The target is a PD(D/E)XK endonuclease domain-containing protein.

Target sequence: MKNKMSIAGKKAWVNNPNIGAEAIHSGDFGESFIAYLLSKNGINVVRAHNIGFDLFAIDTKKKVFRTENIVGISVKTRISKIHKNFVPTIPIGSHKIEISRNIWKTDAWIGIVIGNKDSSLRAFIFPFEDMKYLGGNGTRSDVVSVSKLDKNASGSVIKLFG

Starting antibody Fv, with heavy (HC) and light (LC) chains each numbered sequentially: VH: EVQLVQSGAEVKKPGESLKISCKGSGYDFTNYSIGWVRQMPGKGLEWMGDIDIYRSTTYYSEKFKVQVTISADKSISTAYLQWSSLKASDTAMYYCARQSRIYAPEFQYWGQGTLVTVSS VL: DIVMTQTPLSLSVTPGQPASISCRSSQSLLAPFGRILLHWYLQKPGQSPQLLIYEASNRREGVPDRFSGSGSGTDFTLKISRVEAEDVGVYYCMQTAEEPYTFGQGTKVEIK

Backbone model:
């Protein structure tokens, strides 16, 4: 592999050297945290990489996911430095999730990890189909309202921690 | 609107076969399990089993496992409960019910019921 | 099999008065992350059952707020803060913690 990154791409990377560092660590933490919480509760979990889901879970006793099927989980993490600068919505790659569950023939769930300096971490999972109940203002199926998540507005949100 | 419409009442004699139906509409039929619940005259509710339509996997209460067959036909959005040889003790109301959420086994949507009467 | 025991089996209530129905399970219905796999149904006379409360305390959409569920472990309660004529019927608790899923025997609620 002898081709080099374009001059524009190299310049962009240099100008923003830390752009990915905190996001990478927060994302890795969120995935590991969800995996830990599920494993601690007897769910078999495998970390995935670059295949549309971040985790695959098997719930042999149907106590959490209520299915014998393999469950793909897409994890989104938001760690804020200040409680008062909360994020009211969290973007979800709904199109990517839809494609991924069809390719892998899995059920699809979303994991959310929220944290800040002033309060404990919160962690949730919910089925992808619940997006229509948890979306911001009810008209977008590709964002999640944090307030609706906290209220379990869909009835199928599982609070893992916090 | 989610609806489950069951086949009509049946009057049968012991030893006869029977297949009753439950047609689902207003939702993606293959994404949810359909369960069957028996209510004997003057009695409470009994879970008989359910079928995961997408995976074609059937789960039975051990009490009913050899007495009935649960099946479905995805092409017409219909689930079935079937006896090869009815007994008088099979006289009951039979409900089909759909799970309340994709991954939740409790039942939110119910058919109107099918009364099966088995007598000589 | 998990045995579900309801008390009372019959309840006669003056309109506007509260009612309370107890359900006890032979095993814990607690699932991971604090979830409780206990549900309540109402079967009105001549009708199919209808879901009122899922996972011990969550009202189904459209169920009046006079209905509430509580409890954990093995002891559960359905409360009706003010009984109305439309609340007449047989109430069932149901567990989904372990197959076979099982119902309580039912509690018949009447207006006196």
């Amino acid at each position: 592999m002898k081709n080099k990154m374009s001059i524009a791409g190299k310049k962009a990377w240099v100008n923003n050297p830390n752009i990915g560092a905190e996001a990478i660590h927060s994302g890795d933490f969120g995935e590991s945290f969800i995996a830990y919480l599920l494993s601690k509760n007897g769910i078999n979990v495998v970390r995935a990489h670059n295949i549309g889901f971040d985790l695959f879970a098997i719930d042999t006793k149907k106590k959490v996911f209520r299915t014998e099927n393999i469950v793909g989980i897409s994890v989104k993490t938001r760690i804020s430095k200040i409680h008062k600068n909360f994020v009211p919505t969290i973007p979800i790659g709904s199109h990517k999730i839809e494609i991924s569950r069809n390719i892998w023939k899995t059920d699809a769930w979303i994991g959310i990890v929220i944290g800040n300096k002033d309060s404990s971490l919160r962690a949730f999972i919910f089925p992808f189909e619940d997006m229509k109940y948890l979306g911001g203002n009810g008209t977008r199926s590709d964002v999640v309202s944090v307030s609706k998540l906290d209220k379990n507005a869909s009835g199928s949100v599982i609070k893992l921690f916090g | 609107e989610v609806q489950l419409v069951q086949s009509g009442a049946e009057v049968k004699k012991p030893g006869e076969s029977l297949k009753i139906s439950c047609k689902g509409s207003g939702y993606d039929f293959t994404n949810y399990s359909i369960g069957w619940v028996r209510q004997m005259p003057g009695k409470g509710l009994e879970w008989m089993g359910d079928i995961d339509i997408y995976r074609s996997t059937t789960y039975y209460s051990e009490k009913f496992k050899v007495q009935v067959t649960i099946s479905a036909d995805k092409s017409i959005s219909t689930a079935y409960l079937q006896w090869s040889s009815l007994k008088a003790s099979d006289t009951a109301m039979y409900y089909c019910a759909r799970q309340s959420r994709i991954y939740a086994p409790e039942f939110q949507y119910w058919g109107q019921g099918t009364l099966v009467t088995v007598s000589s | 099999d998990i045995v579900m025991t309801q008390t009372p089996l019959s309840l006669s209530v003056t309109p506007g008065q509260p009612a309370s129905i107890s359900c006890r399970s032979s095993q814990s219905l607690l699932a991971p992350f604090g979830r409780i796999l206990l549900h309540w149904y109402l079967q009105k006379p001549g009708q199919s059952p209808q879901l009122l409360i899922y996972e011990a305390s969550n009202r189904r959409e459209g169920v009046p707020d006079r209905f509430s569920g509580s409890g954990s472990g093995t002891d559960f309660t359905l409360k009706i803060s003010r009984v109305e004529a439309e609340d007449v019927g047989v109430y069932y608790c149901m567990q989904t913690a372990e197959e076979p899923y099982t119902f309580g025997q039912g509690t018949k609620v009447e207006i006196k």

All structures and effects described here come from computational prediction, not from measurement.

The first step makes the substitution HC Y54R in CDR-H2, where the tyrosine has no consistent contact with the target. Predicted affinity increases, and this design becomes the baseline. The arginine forms a salt bridge with target Glu129, which probably outweighs the cost of lying near the positive target Arg101.

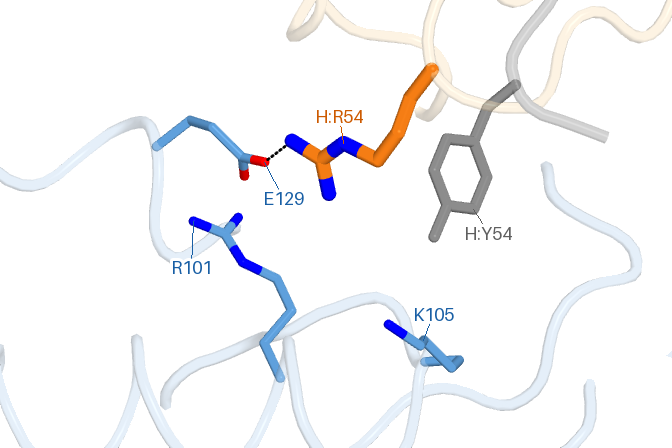
HC Y54R is shown near target Arg101, Lys105 and Glu129, with the old side chain gray, the new one orange and target residues blue. Each close-up shows one of several predicted models, with close polar atoms joined by dashes; the text counts only contacts that most of the models share.

Next, LC P32Q replaces a CDR-L1 proline that rests against target Asn41, Lys63 and Val64. The variant comes out far behind in the prediction. It cannot be placed reliably on the target, so one can only infer that the compact, rigid proline helps this loop fit.

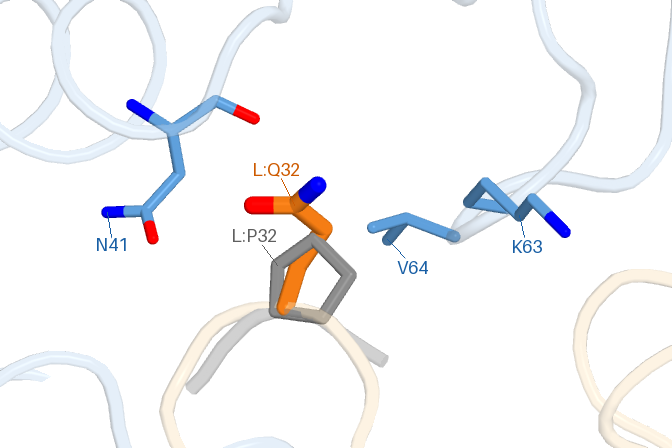
LC P32Q is shown with target Asn41, Lys63 and Val64.

HC Y103W alters a CDR-H3 tyrosine that nestles among target Phe65, Arg66, Thr67, Asp107, Trp109 and Pro127 and hydrogen-bonds to Asp107. Predicted affinity decreases. The antibody shifts, and the tryptophan only grazes target Ser156. The larger ring, lacking the hydroxyl, probably cannot occupy the same site.

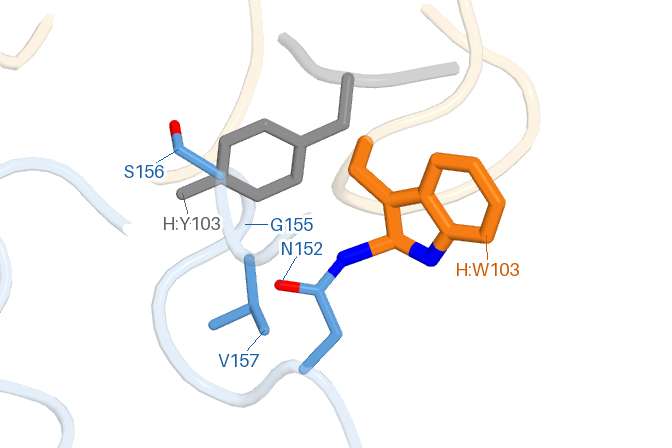
HC Y103W appears near target Asn152, Gly155, Ser156 and Val157, with the old binder overlaid on the new pose.

In the same loop, HC I102L/P105Q changes an isoleucine with no stable partner in this baseline and a proline lying against target Arg66. The pair is predicted to be tolerated, without benefit, and is not kept. Neither new side chain holds a lasting target contact.

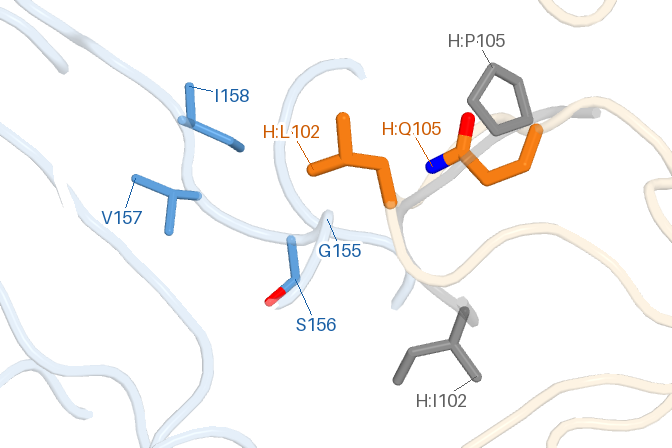
HC I102L/P105Q appears near target Gly155 through Ile158, with the old binder overlaid on the new pose.

HC Y32F removes the hydroxyl from a CDR-H1 tyrosine that just brushes target Tyr133. Predicted affinity is essentially unchanged, and the tyrosine stays. The phenylalanine makes no persistent contact, suggesting a peripheral position.

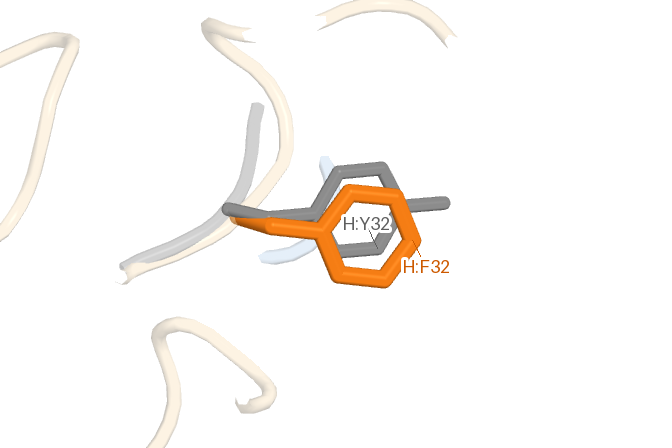
HC Y32F is shown as an overlay, with no target residue close enough to draw.

With HC R55K, the change falls on a CDR-H2 arginine that leans on target Asn69 and forms a salt bridge with target Asp107. This comes out level in the prediction and is set aside. The pose shifts, but lysine preserves the salt bridge, which may explain why it can stand in.

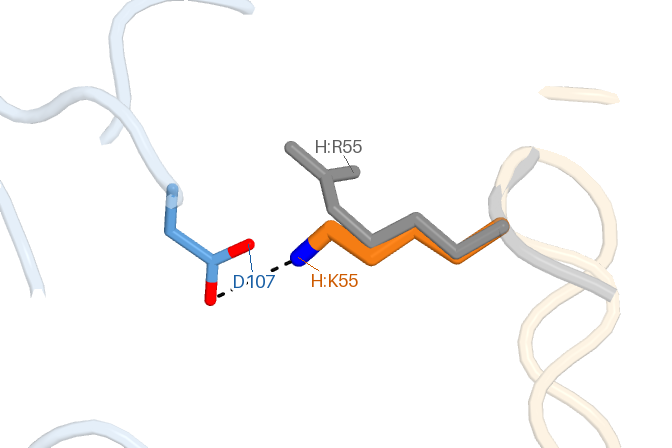
HC R55K appears beside target Asp107, with the old binder overlaid on the new pose.

The step HC R55Y/LC P32D changes that same arginine along with the proline that meets target Asn41, Lys63 and Val64. The combination is predicted to be severely damaging. No reliable pose emerges. The earlier glutamine result casts suspicion on losing the proline, but this step cannot separate the substitutions.

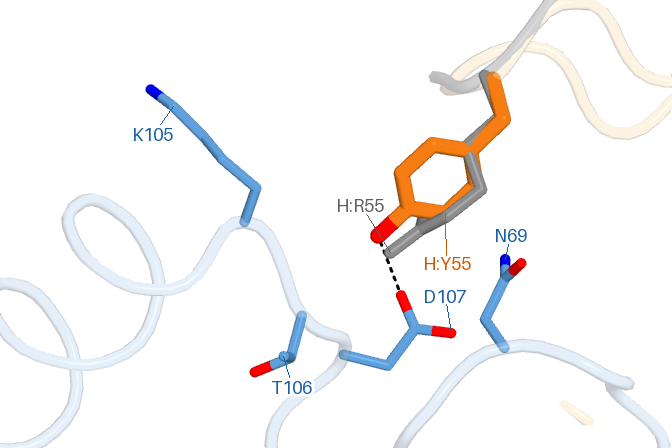
HC R55Y is shown with target Asn69, Lys105, Thr106 and Asp107.

HC P105S returns to the CDR-H3 proline lying against target Arg66. It comes out ahead in the prediction and joins HC Y54R in the baseline. The serine only skims Arg66, while HC Arg101 now touches target Ser154 and hydrogen-bonds to its backbone. A small, less constrained residue may let the loop settle. However, that hydrogen bond also appears with HC I102L/P105Q, which brings no gain, so it is not a full explanation.

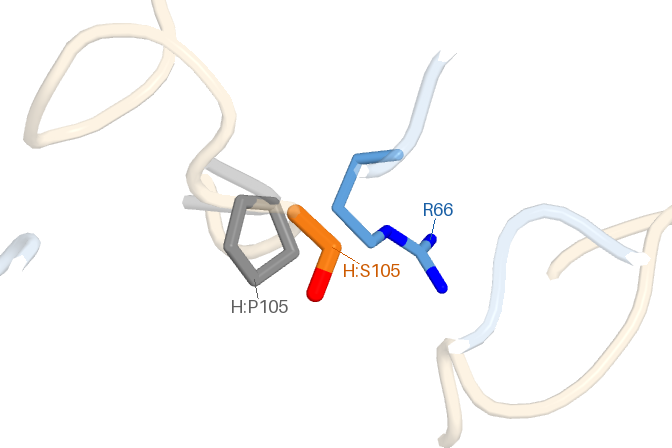
HC P105S is shown with target Arg66.

In this baseline HC Ile102 sits against target Pro127 and Glu129, and HC I102E makes it acidic. Predicted affinity decreases sharply. The glutamate remains against Glu129, so repulsion between negative charges is the likely cause.

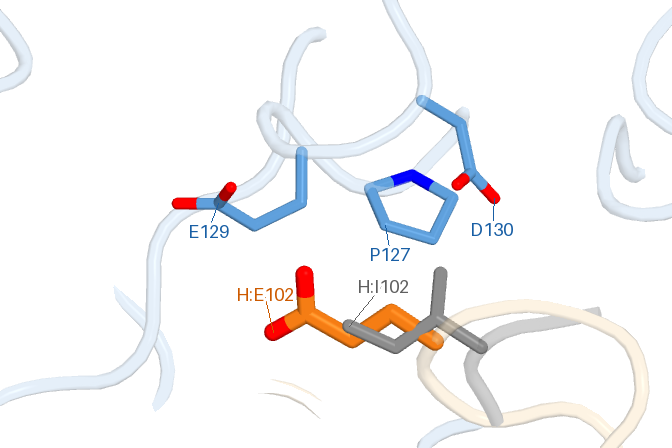
HC I102E is shown with target Pro127, Glu129 and Asp130.

HC S33E/R55Y replaces a CDR-H1 serine that has no regular target partner and the arginine paired with target Asp107. Together they are predicted to be advantageous, and both are carried forward. HC Glu33 forms a salt bridge with target Arg66, while HC Tyr55 lies against target Asn69 and hydrogen-bonds to Asp107. HC Tyr59 also gains a hydrogen bond to target Lys62. Any of these could contribute, so the credit belongs to the pair.

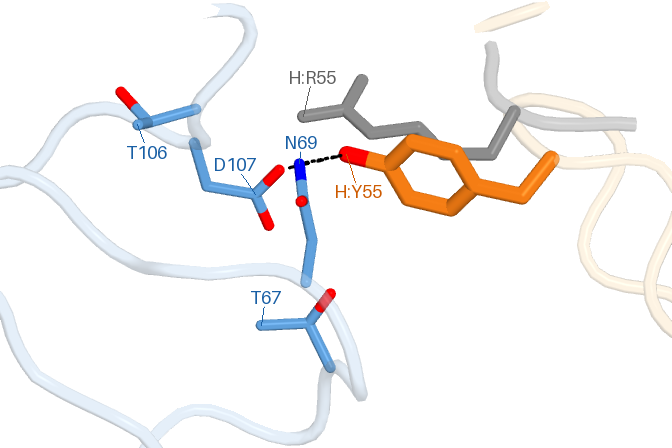
HC R55Y is shown with target Thr67, Asn69, Thr106 and Asp107.

HC E106P exchanges a CDR-H3 glutamate that has no sustained contact with the target. In the prediction, this design falls far behind. The proline finds no partner either, but the pose moves and HC Tyr55 and Tyr59 lose their hydrogen bonds. Proline restricts the backbone and may distort the loop, illustrating how a residue can matter without touching the target.

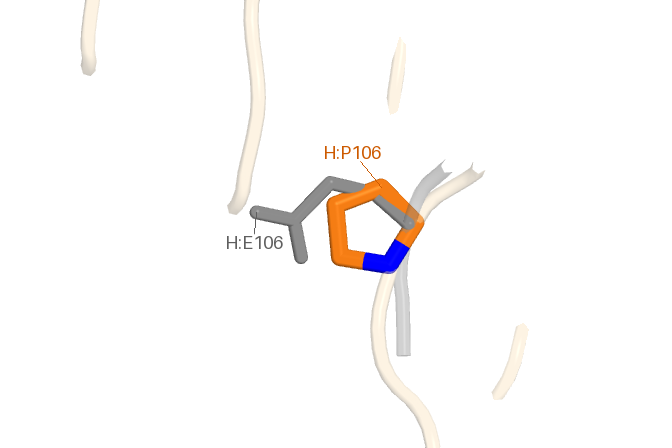
HC E106P is shown as an overlay, with no target residue within drawing range.

HC Y103N/LC F33Q swaps aromatic rings for amides. The tyrosine contacts target Phe65, Thr67, Asp107, Trp109 and Pro127, and the phenylalanine sits among target Leu37, Leu38, Asn41, Val64, Ile158 and Leu160. Predicted affinity decreases steeply, and no dependable pose is found. Smaller polar groups probably cannot cover these largely hydrophobic surfaces, though the share of each substitution is unknown.

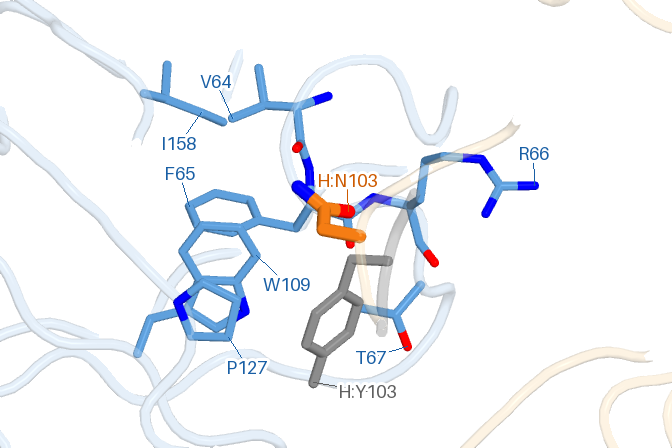
HC Y103N is overlaid on the earlier pose, near target residues including Phe65, Thr67, Trp109 and Pro127.

In CDR-H2, HC Y59D replaces the tyrosine hydrogen-bonded to target Lys62. The change is predicted to be tolerated but no better, so the baseline stands. Aspartate forms a salt bridge with the same lysine, apparently an even trade between polar interactions.

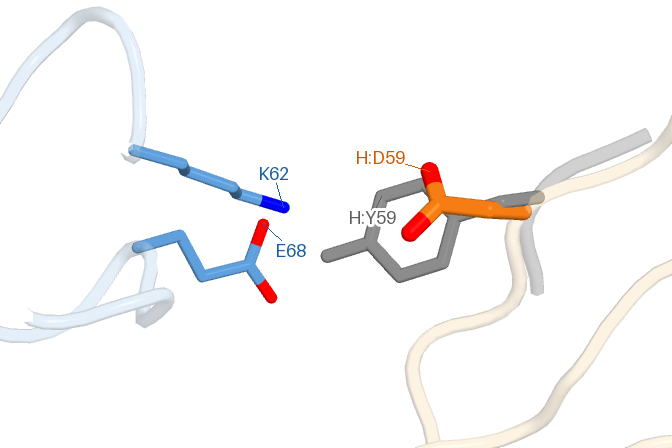
HC Y59D is shown with target Lys62 and Glu68.

HC I102H revisits the isoleucine beside target Pro127 and Glu129. Predicted affinity holds about steady, and the substitution is not adopted. In a shifted pose, the histidine meets target Gly155. HC Arg101 gains a salt bridge to target Asp130 while HC Glu33 loses its own to target Arg66, so the effects may cancel.

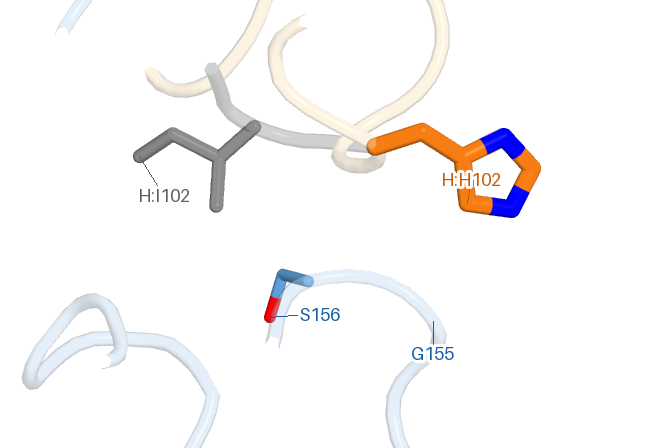
HC I102H appears near target Gly155 and Ser156, with the old binder overlaid on the new pose.

HC I102H/LC E98D combines that isoleucine replacement with the shortening of a CDR-L3 glutamate that lacks a stable target contact. The design comes out even with the baseline in the prediction and is not retained. The histidine again meets target Gly155 in a shifted pose. The aspartate makes only glancing contact with target Lys63 and seems to add little.

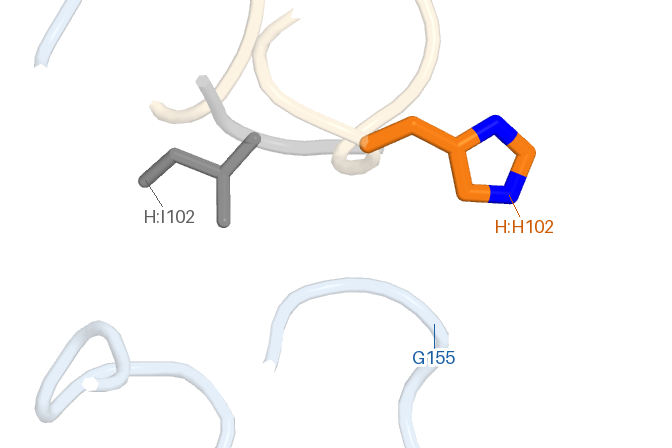
HC I102H appears near target Gly155, with the old binder overlaid on the new pose.

HC Y55R restores arginine where tyrosine touches target Asn69 and hydrogen-bonds to target Asp107. This is predicted to be strongly damaging. Arginine still reaches Asn69 and forms a salt bridge with Asp107, so its own contacts do not explain the drop. Losses elsewhere may: HC Tyr59 releases target Lys62, HC Arg101 leaves target Tyr133, and HC Ala104 loses its backbone hydrogen bond to target Arg66. With HC Glu33 present, the prediction clearly prefers tyrosine.

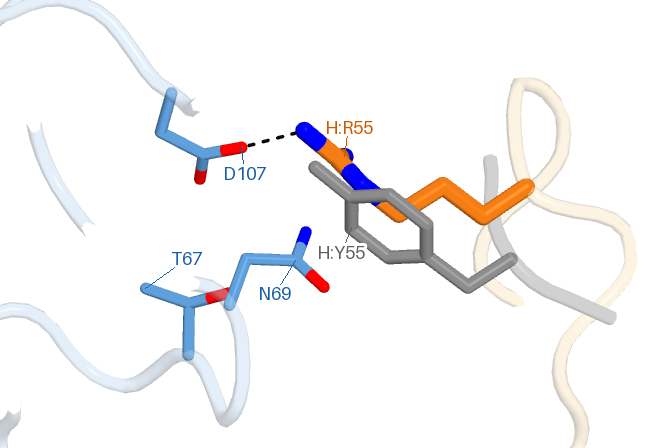
HC Y55R is shown with target Thr67, Asn69 and Asp107.

The best design overall carries HC S33E/Y54R/R55Y/P105S. It comes out far ahead of the starting antibody in the prediction, with a confidently modelled interface.

Final sequence: VH: EVQLVQSGAEVKKPGESLKISCKGSGYDFTNYEIGWVRQMPGKGLEWMGDIDIRYSTTYYSEKFKVQVTISADKSISTAYLQWSSLKASDTAMYYCARQSRIYASEFQYWGQGTLVTVSS VL: DIVMTQTPLSLSVTPGQPASISCRSSQSLLAPFGRILLHWYLQKPGQSPQLLIYEASNRREGVPDRFSGSGSGTDFTLKISRVEAEDVGVYYCMQTAEEPYTFGQGTKVEIK

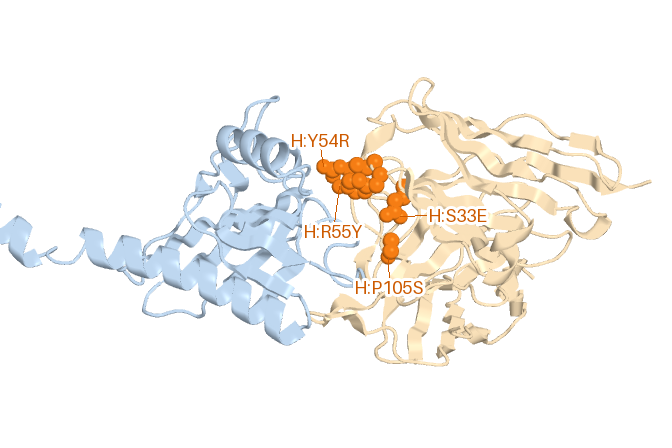
The whole final complex shows the target in pale blue, the binder in pale orange and side chains that differ from the start as orange spheres.

Against this target, the predictions favor aromatic anchors: HC Tyr103 beside target Asp107, Trp109 and Pro127, and LC Phe33 on the hydrophobic patch around target Leu37, Val64 and Ile158, next to a rigid LC Pro32. The case for the phenylalanine rests on its contacts and a paired substitution.

Around these anchors, they favor arginine at HC 54 near target Glu129, a small serine at HC 105, and tyrosine at HC 55 facing target Asp107, together with glutamate at HC 33 facing target Arg66. HC 59 accepts tyrosine or aspartate opposite target Lys62, and HC 102 accepts the uncharged residues tried.

The predictions disfavor an acid at HC 102, tryptophan at HC 103, proline at HC 106, and arginine at HC 55 alongside HC Glu33. They also argue against polar replacements for LC Pro32 or for both aromatic anchors at once.